# Recognition of a thiamine phosphate synthase by a helical minibinder

The target is thiamine phosphate synthase from Chryseobacterium, an enzyme of vitamin B1 biosynthesis. Its binding site is formed mostly by loops, which present both hydrophobic and charged side chains.

Target sequence, possibly a single domain of the enzyme: MILVITSEFTVPNETTVINQMFGEGLDVLHVRKPLISRNEMIDFLCKIDEAFYPRLALHTHHDLGKDNRISRIHYREADRKEKKYKPCKDGKNIISTSVHDISAYNTLEKEWEYAFISPFFPSISKKGYGENSMVMKNIGQRNNPDVKLIALGGIHPDNIQQVLETGVDGVALLGAIWGNDNPLSVFKQCLKL

Starting binder, 85 residues: MLTMTPEEFDGFTVQEMAAFMRYLAQEAEEADDEDAEHYREQASLLRRAIARRGEAVSQEVLRLPLSGDPDEAFRIVEEIRRRKQ

Predicted complex (target, then binder):
């Protein structure tokens, strides 16, 4: 699986690029924009082709998915730990979450389609670039056959092969896509691996 | 609740702008509806301050938060908080 997470900043031509990435084979877009209002989120979603709505996952304004065929909902780690989420009891919602270590991932029950585990790489400073995180160091302790594991944090074309070799079920991209002048080109490079 | 004026945002470095936007996003995600609106208003003011710096700065700010060290962003925001007090 290859996933992309939206930027919290204003990105030129963002929705055009999103539609193009779906056309190239993007599996799921995670819509994480906590700094926009409900009406601004509606405007944002309207610019994405409705054919792709089943492949959107909402981080905020979860109720917007109810009548728009956006059935994927992401719950952050704190909401999951506090049980501030609606289980997929009747199979109508598909839920995902985040963890920050493999032991937390191993405790997840099969109600979660997948979990992000982050950070795979520490910050992308030149001095910290390429160092493996404690997450990546301990990935061999994976022991959960029920929940897909998606790597997140510092992933780009030059290291994505290394990430996939750990046996993760997919990768999520953020900075490599939206921090580049040509996001679609970077996405296509990651897709070919 | 850390609150900045447009004039204070105009004094931010590029690194401070990037770190503060990440902070606002994080706080808005955790907040109730009323507090979340405050963080959105702060983000709107910061976006306008970034835009006043021009396209080159706007693109540099965009790149920094997506590649920055989370611990570095926290330290930058704590320094901003200290200066505000």

At the outset, binder helices 2 and 3 lie against the target loop bearing Pro34 and Leu35, while helices 2 and 4 meet target Phe9. Each design is built on the incumbent, the best design so far, and compared with it. All structures and effects described here come from computational prediction and assessment of the interface, with nothing measured.

## Helices 2 and 4 around target Phe9

The first design combines Met21Leu and Ala28Val in helix 2. Binder Met21 rests against target Phe9 and Leu35, and Ala28 against target Pro34. Computed binding goes down. The binder cannot be placed reliably, so its new contacts are unknown. Branched side chains may fit this face poorly, but either substitution could be responsible.

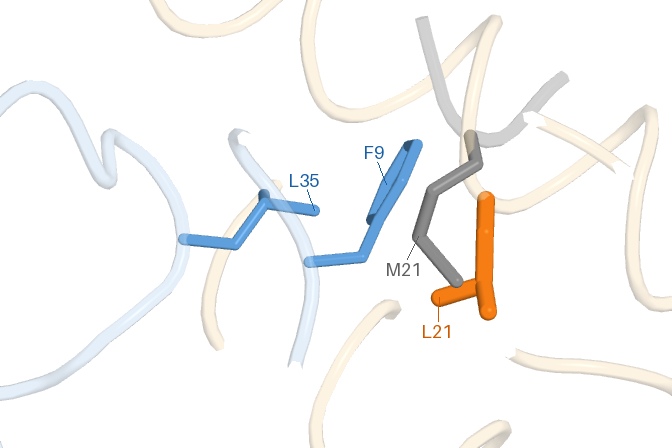
Met21Leu beside target Phe9 and Leu35, with the old side chain gray, the new one orange and target residues blue. Only one of the repeated predictions is pictured each time, with dashes for its possible hydrogen bonds; the text counts only contacts that most of the models share.

Arg22Tyr replaces a helix 2 arginine that only grazes target Glu8. The predicted effect is strongly negative. No dependable pose emerges, perhaps because a rigid ring cannot bend away from its neighbours as arginine can.

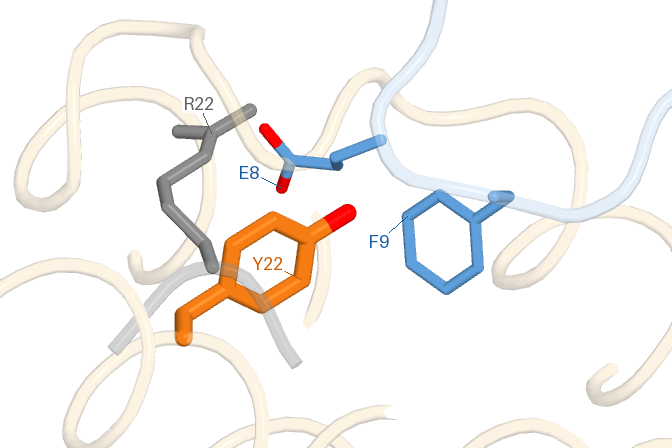
Arg22Tyr, superposed beside target Glu8 and Phe9.

In helix 4, Pro65Ala changes a residue that leans on target Phe9. This design is a far better predicted binder and becomes the incumbent. Ala65 keeps the contact, and binder Arg22 now reaches Phe9 too, although Ala25 loses touch with target Glu8. Alanine restores the backbone amide hydrogen that proline lacks and takes less room, which may let the helices settle around the aromatic ring.

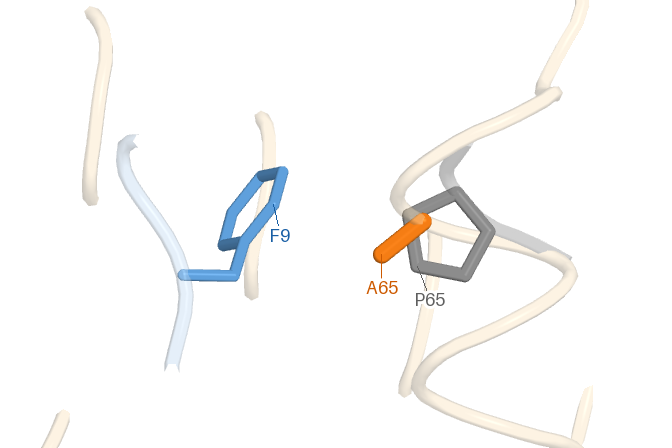
Pro65Ala, superposed beside target Phe9.

## The amino terminus and the face of helix 2

Met1Pro alters the binder's first residue, which has no lasting contact with the target. It is predicted to be neutral and is not retained. Proline makes no lasting contact either, as suits a position outside the interface.

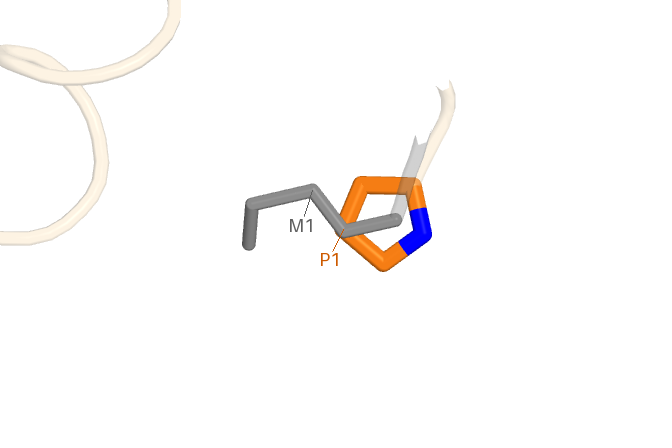
Met1Pro, with no target residue near enough to draw.

Ala28Glu puts an acidic side chain where a methyl group meets target Pro34. The substitution is expected to reduce affinity greatly. The binder's placement becomes uncertain. A close nonpolar contact probably offers neither room for glutamate nor compensation for stripping water from its charge.

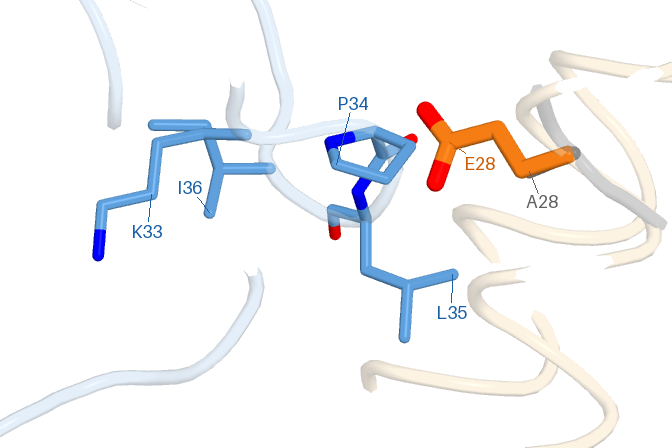
Ala28Glu, superposed beside target Lys33, Pro34, Leu35 and Ile36.

The next design pairs Arg22Met with Glu27Gln. In the incumbent, Arg22 touches target Phe9, while Glu27 has no consistent partner on the target. Computed binding goes up, and both substitutions join Ala65 in the new incumbent. Met22 lies against Phe9 and Gln27 stays free of the target. Binder Ala25 regains target Glu8, while Leu66 loses a contact with target Phe9. Flexible, nonpolar methionine suits an aromatic neighbour and is the likelier contributor, although the pairing leaves this unproven.

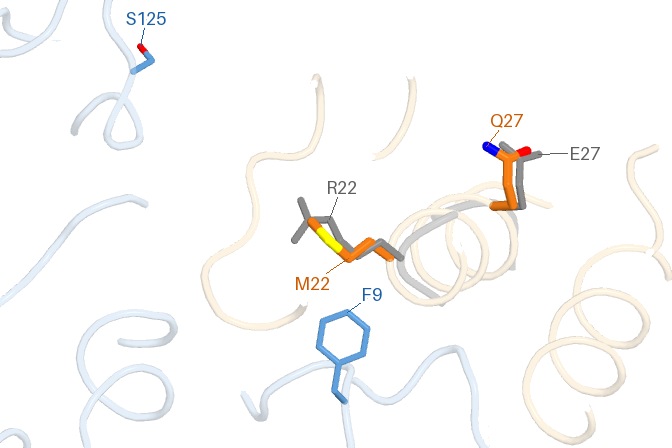
Arg22Met and Glu27Gln, with target Phe9 and Ser125.

Met1Pro is now applied to this incumbent, whose Met1 likewise holds no steady contact. Computed binding is essentially unchanged, and methionine stays. The proline again fails to engage the target.

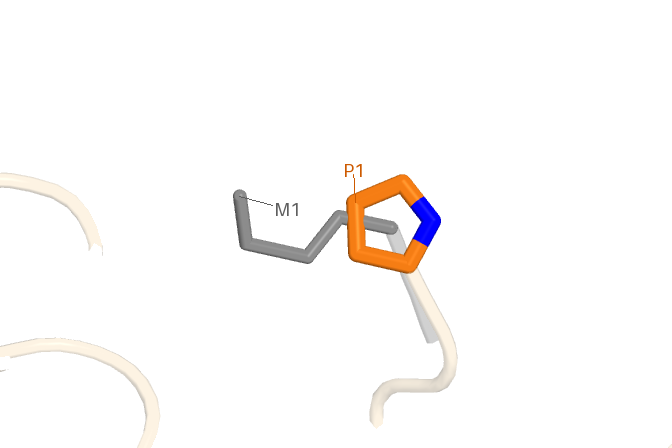
Met1Pro, shown with no target residue in range.

Met22Phe exchanges the methionine against target Phe9 for an aromatic residue. The result is a much poorer predicted binder. Phe22 still touches Phe9, but the binder shifts on the target. Together with the tyrosine result, this suggests that position 22 cannot comfortably house a bulky, rigid ring.

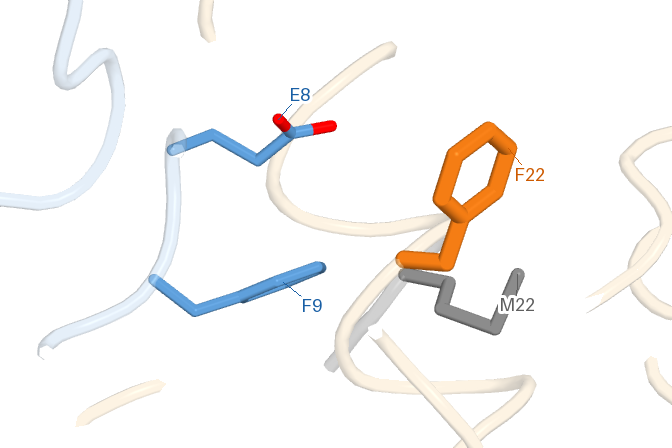
Met22Phe beside target Glu8 and Phe9.

## The target loop from Arg32 to Ile36

Ala25Lys and Glu29Trp are made together. Binder Ala25 contacts target Glu8 and Leu35. Binder Glu29 lies against target Arg32 and Pro34, forming a salt bridge with that arginine and a backbone hydrogen bond to target Arg76. The pair is predicted to be highly deleterious. No trustworthy pose results. Tryptophan cannot preserve the salt bridge and lysine may crowd the alanine's site, but their effects cannot be separated.

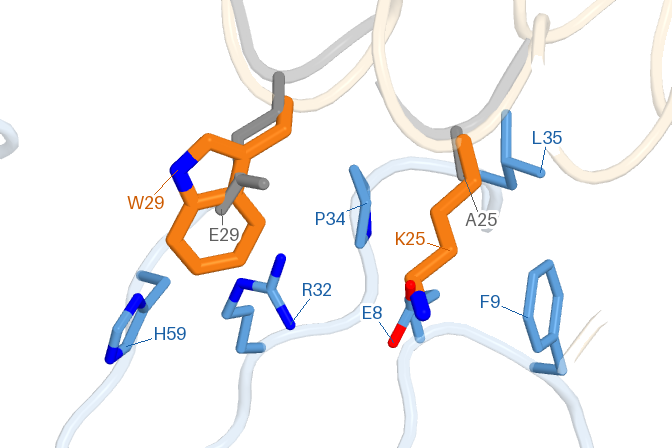
Ala25Lys and Glu29Trp, superposed near target Glu8, Phe9, Arg32, Pro34 and Leu35.

Another design joins Ala28Leu, at the contact with target Pro34, to Arg40Glu in helix 3. Binder Arg40 hydrogen-bonds to the backbone of target Pro34 and Ile36 and rests on Leu35. Computed binding falls steeply, and the binding geometry is left unresolved. Arginine can donate hydrogen bonds to backbone carbonyls, whereas a carboxylate cannot. Leucine may also be too large: every design that enlarges Ala28 fares worse, although only Ala28Glu tests the position alone.

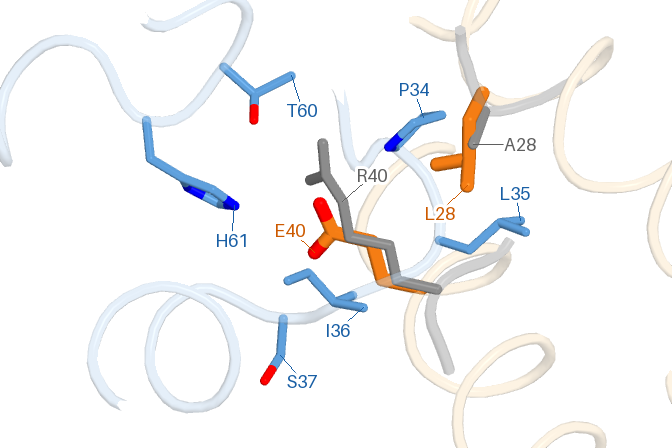
Ala28Leu and Arg40Glu, with target Pro34 through Ser37, Thr60 and His61.

## The flanks at target Phe9 and Arg76

Ala65Leu enlarges a side chain touching target Phe9, while Glu72Asp shortens one in helix 5 that has no stable target contact. Together they are expected to reduce affinity sharply. The binder moves, with Leu65 still on Phe9. Binder Asp72 hydrogen-bonds to target Ser125 and forms a salt bridge with Lys126. Binder Ala18 and Leu62 gain contact with target Phe9, and Leu66 with target Ser7, but the salt bridge from binder Arg47 to target Glu40 is lost. Leucine may push the binder into a poorer arrangement for which the added contacts do not compensate.

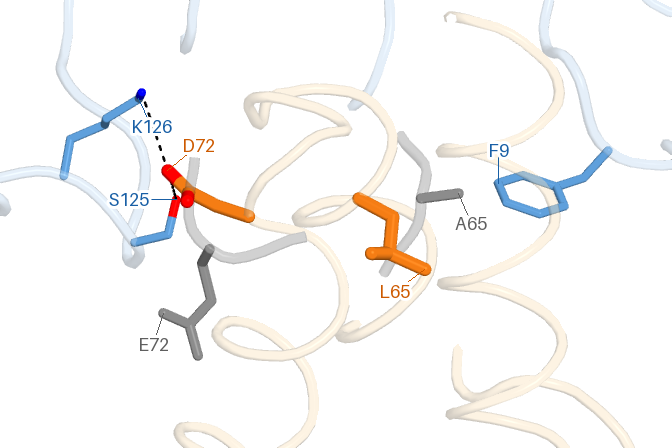
Ala65Leu and Glu72Asp, superposed near target Phe9, Ser125 and Lys126.

Ala31Glu and Asp32Trp alter the binder loop after helix 2. Ala31 makes a backbone hydrogen bond to target Arg76, and Asp32 has no regular target partner. The predicted effect is negative. Glu31 keeps the bond, and Trp32 spreads over target Arg76, Ala78, Glu82 and Lys84. However, binder Leu24 leaves target Leu35, and hydrogen bonds are lost from binder Glu30 to target Arg76 and from binder Arg40 to target Ile36. The peripheral gain appears to come at the expense of the central interface.

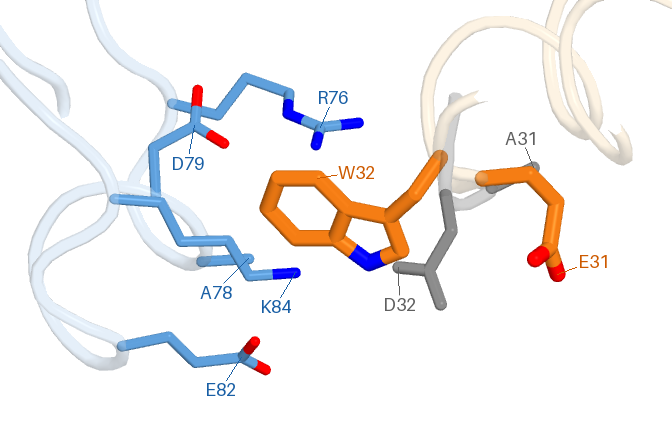
Ala31Glu and Asp32Trp, with target Arg76, Ala78, Asp79, Glu82 and Lys84.

Ala31Pro and Asp32Thr replace the same hydrogen-bonded alanine and unengaged aspartate. Computed binding drops a long way. Pro31 merely brushes target Arg76, without the hydrogen bond, and Thr32 finds no steady partner. Proline's constrained backbone plausibly distorts the loop, though threonine may contribute.

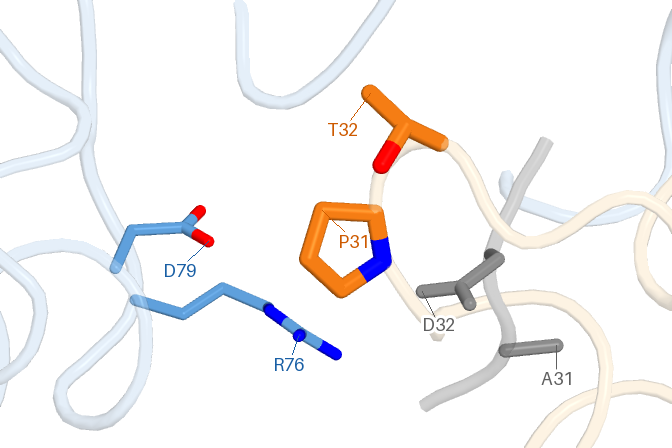
Ala31Pro and Asp32Thr, superposed beside target Arg76 and Asp79.

Ala65Ile changes only the alanine next to target Phe9. It is predicted to be deleterious. Ile65 maintains that contact and binder Asp69 gains one with target Ser125, but binder Met22 no longer reaches Phe9. A small residue at position 65 seems to let both helices share the ring.

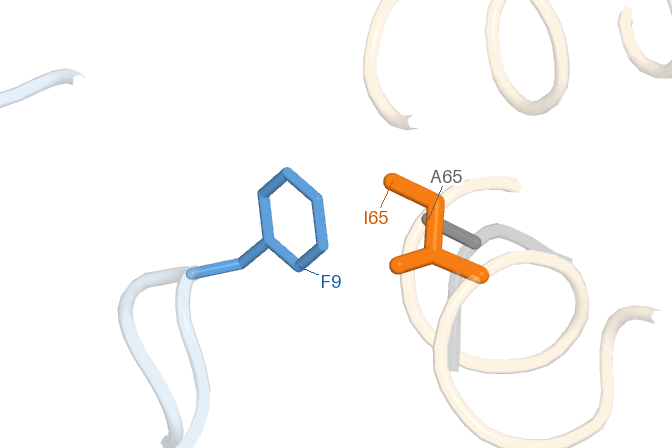
Ala65Ile beside target Phe9.

## Helices 2 and 3 and their connecting loop

Met22Glu and Arg47Lys change, respectively, the binder's methionine on target Phe9 and its arginine paired with target Glu40. This design is a far poorer predicted binder. Glu22 remains against Phe9, while Lys47 only skims target Leu35, Ile36 and Glu40, forming no salt bridge. A charge against the nonpolar ring, the missing ion pair, or both could account for the decline.

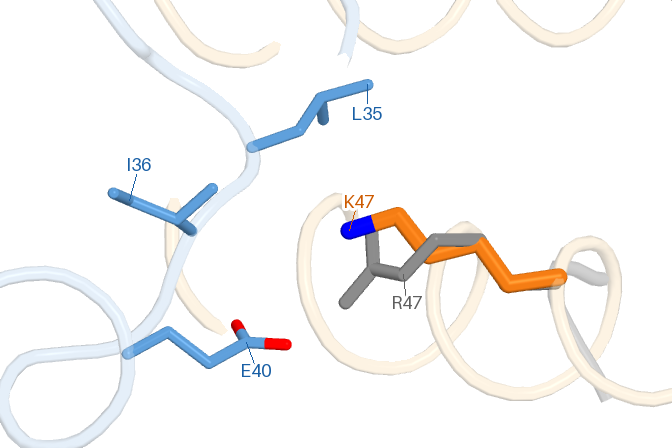
Arg47Lys beside target Leu35, Ile36 and Glu40.

Asp32Ser removes the charge from a binder loop residue with no persistent target contact. The predicted effect is negligible, and the incumbent stands. Ser32 is similarly unengaged. A backbone hydrogen bond appears between binder Gly68 and target Ser125, without evident benefit.

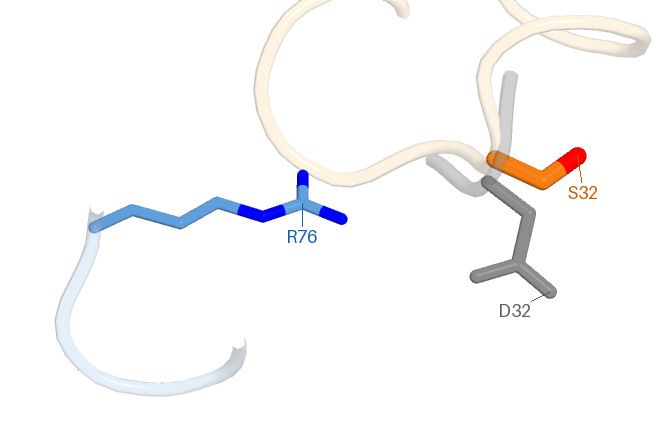
Asp32Ser near target Arg76.

## The interface as a whole

The best design carries Arg22Met, Glu27Gln and Pro65Ala. It is a far better predicted binder than the starting design, and its interface is modelled with confidence.

Its sequence: MLTMTPEEFDGFTVQEMAAFMMYLAQQAEEADDEDAEHYREQASLLRRAIARRGEAVSQEVLRLALSGDPDEAFRIVEEIRRRKQ

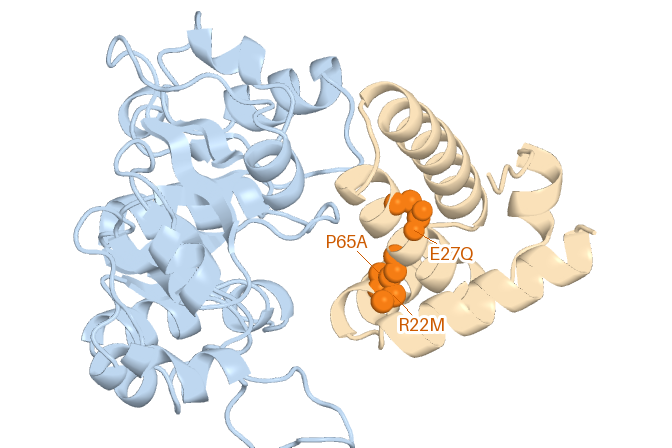
The final complex, with the target pale blue, the binder pale orange and side chains that differ from the start as orange spheres.

The predictions favor a close nonpolar fit around target Phe9, Pro34 and Leu35. Binder Met21, Met22 and Ala65 surround Phe9, with a flexible, uncharged chain apparently preferred at 22 and a small, helix-forming residue at 65. Binder Met21, Leu24, Ala25 and Ala43 cover target Leu35, the small Ala28 meets target Pro34, and Leu62 reaches target Pro12.

They also favor keeping the surrounding polar contacts, though the evidence here comes from paired substitutions. These call for an acid at binder position 29 for target Arg32, arginine at 40 for the target loop's backbone, arginine at 47 for target Glu40, and a backbone at 29 to 31 able to hydrogen-bond to target Arg76.

The computed results argue against aromatic rings at binder position 22, larger residues at 28, proline or bulky branched chains at 65, and probably proline at 31. The substitutions tried at positions 1 and 32 bring no predicted gain, and added contacts at the rim do not appear to repay disturbing the centre.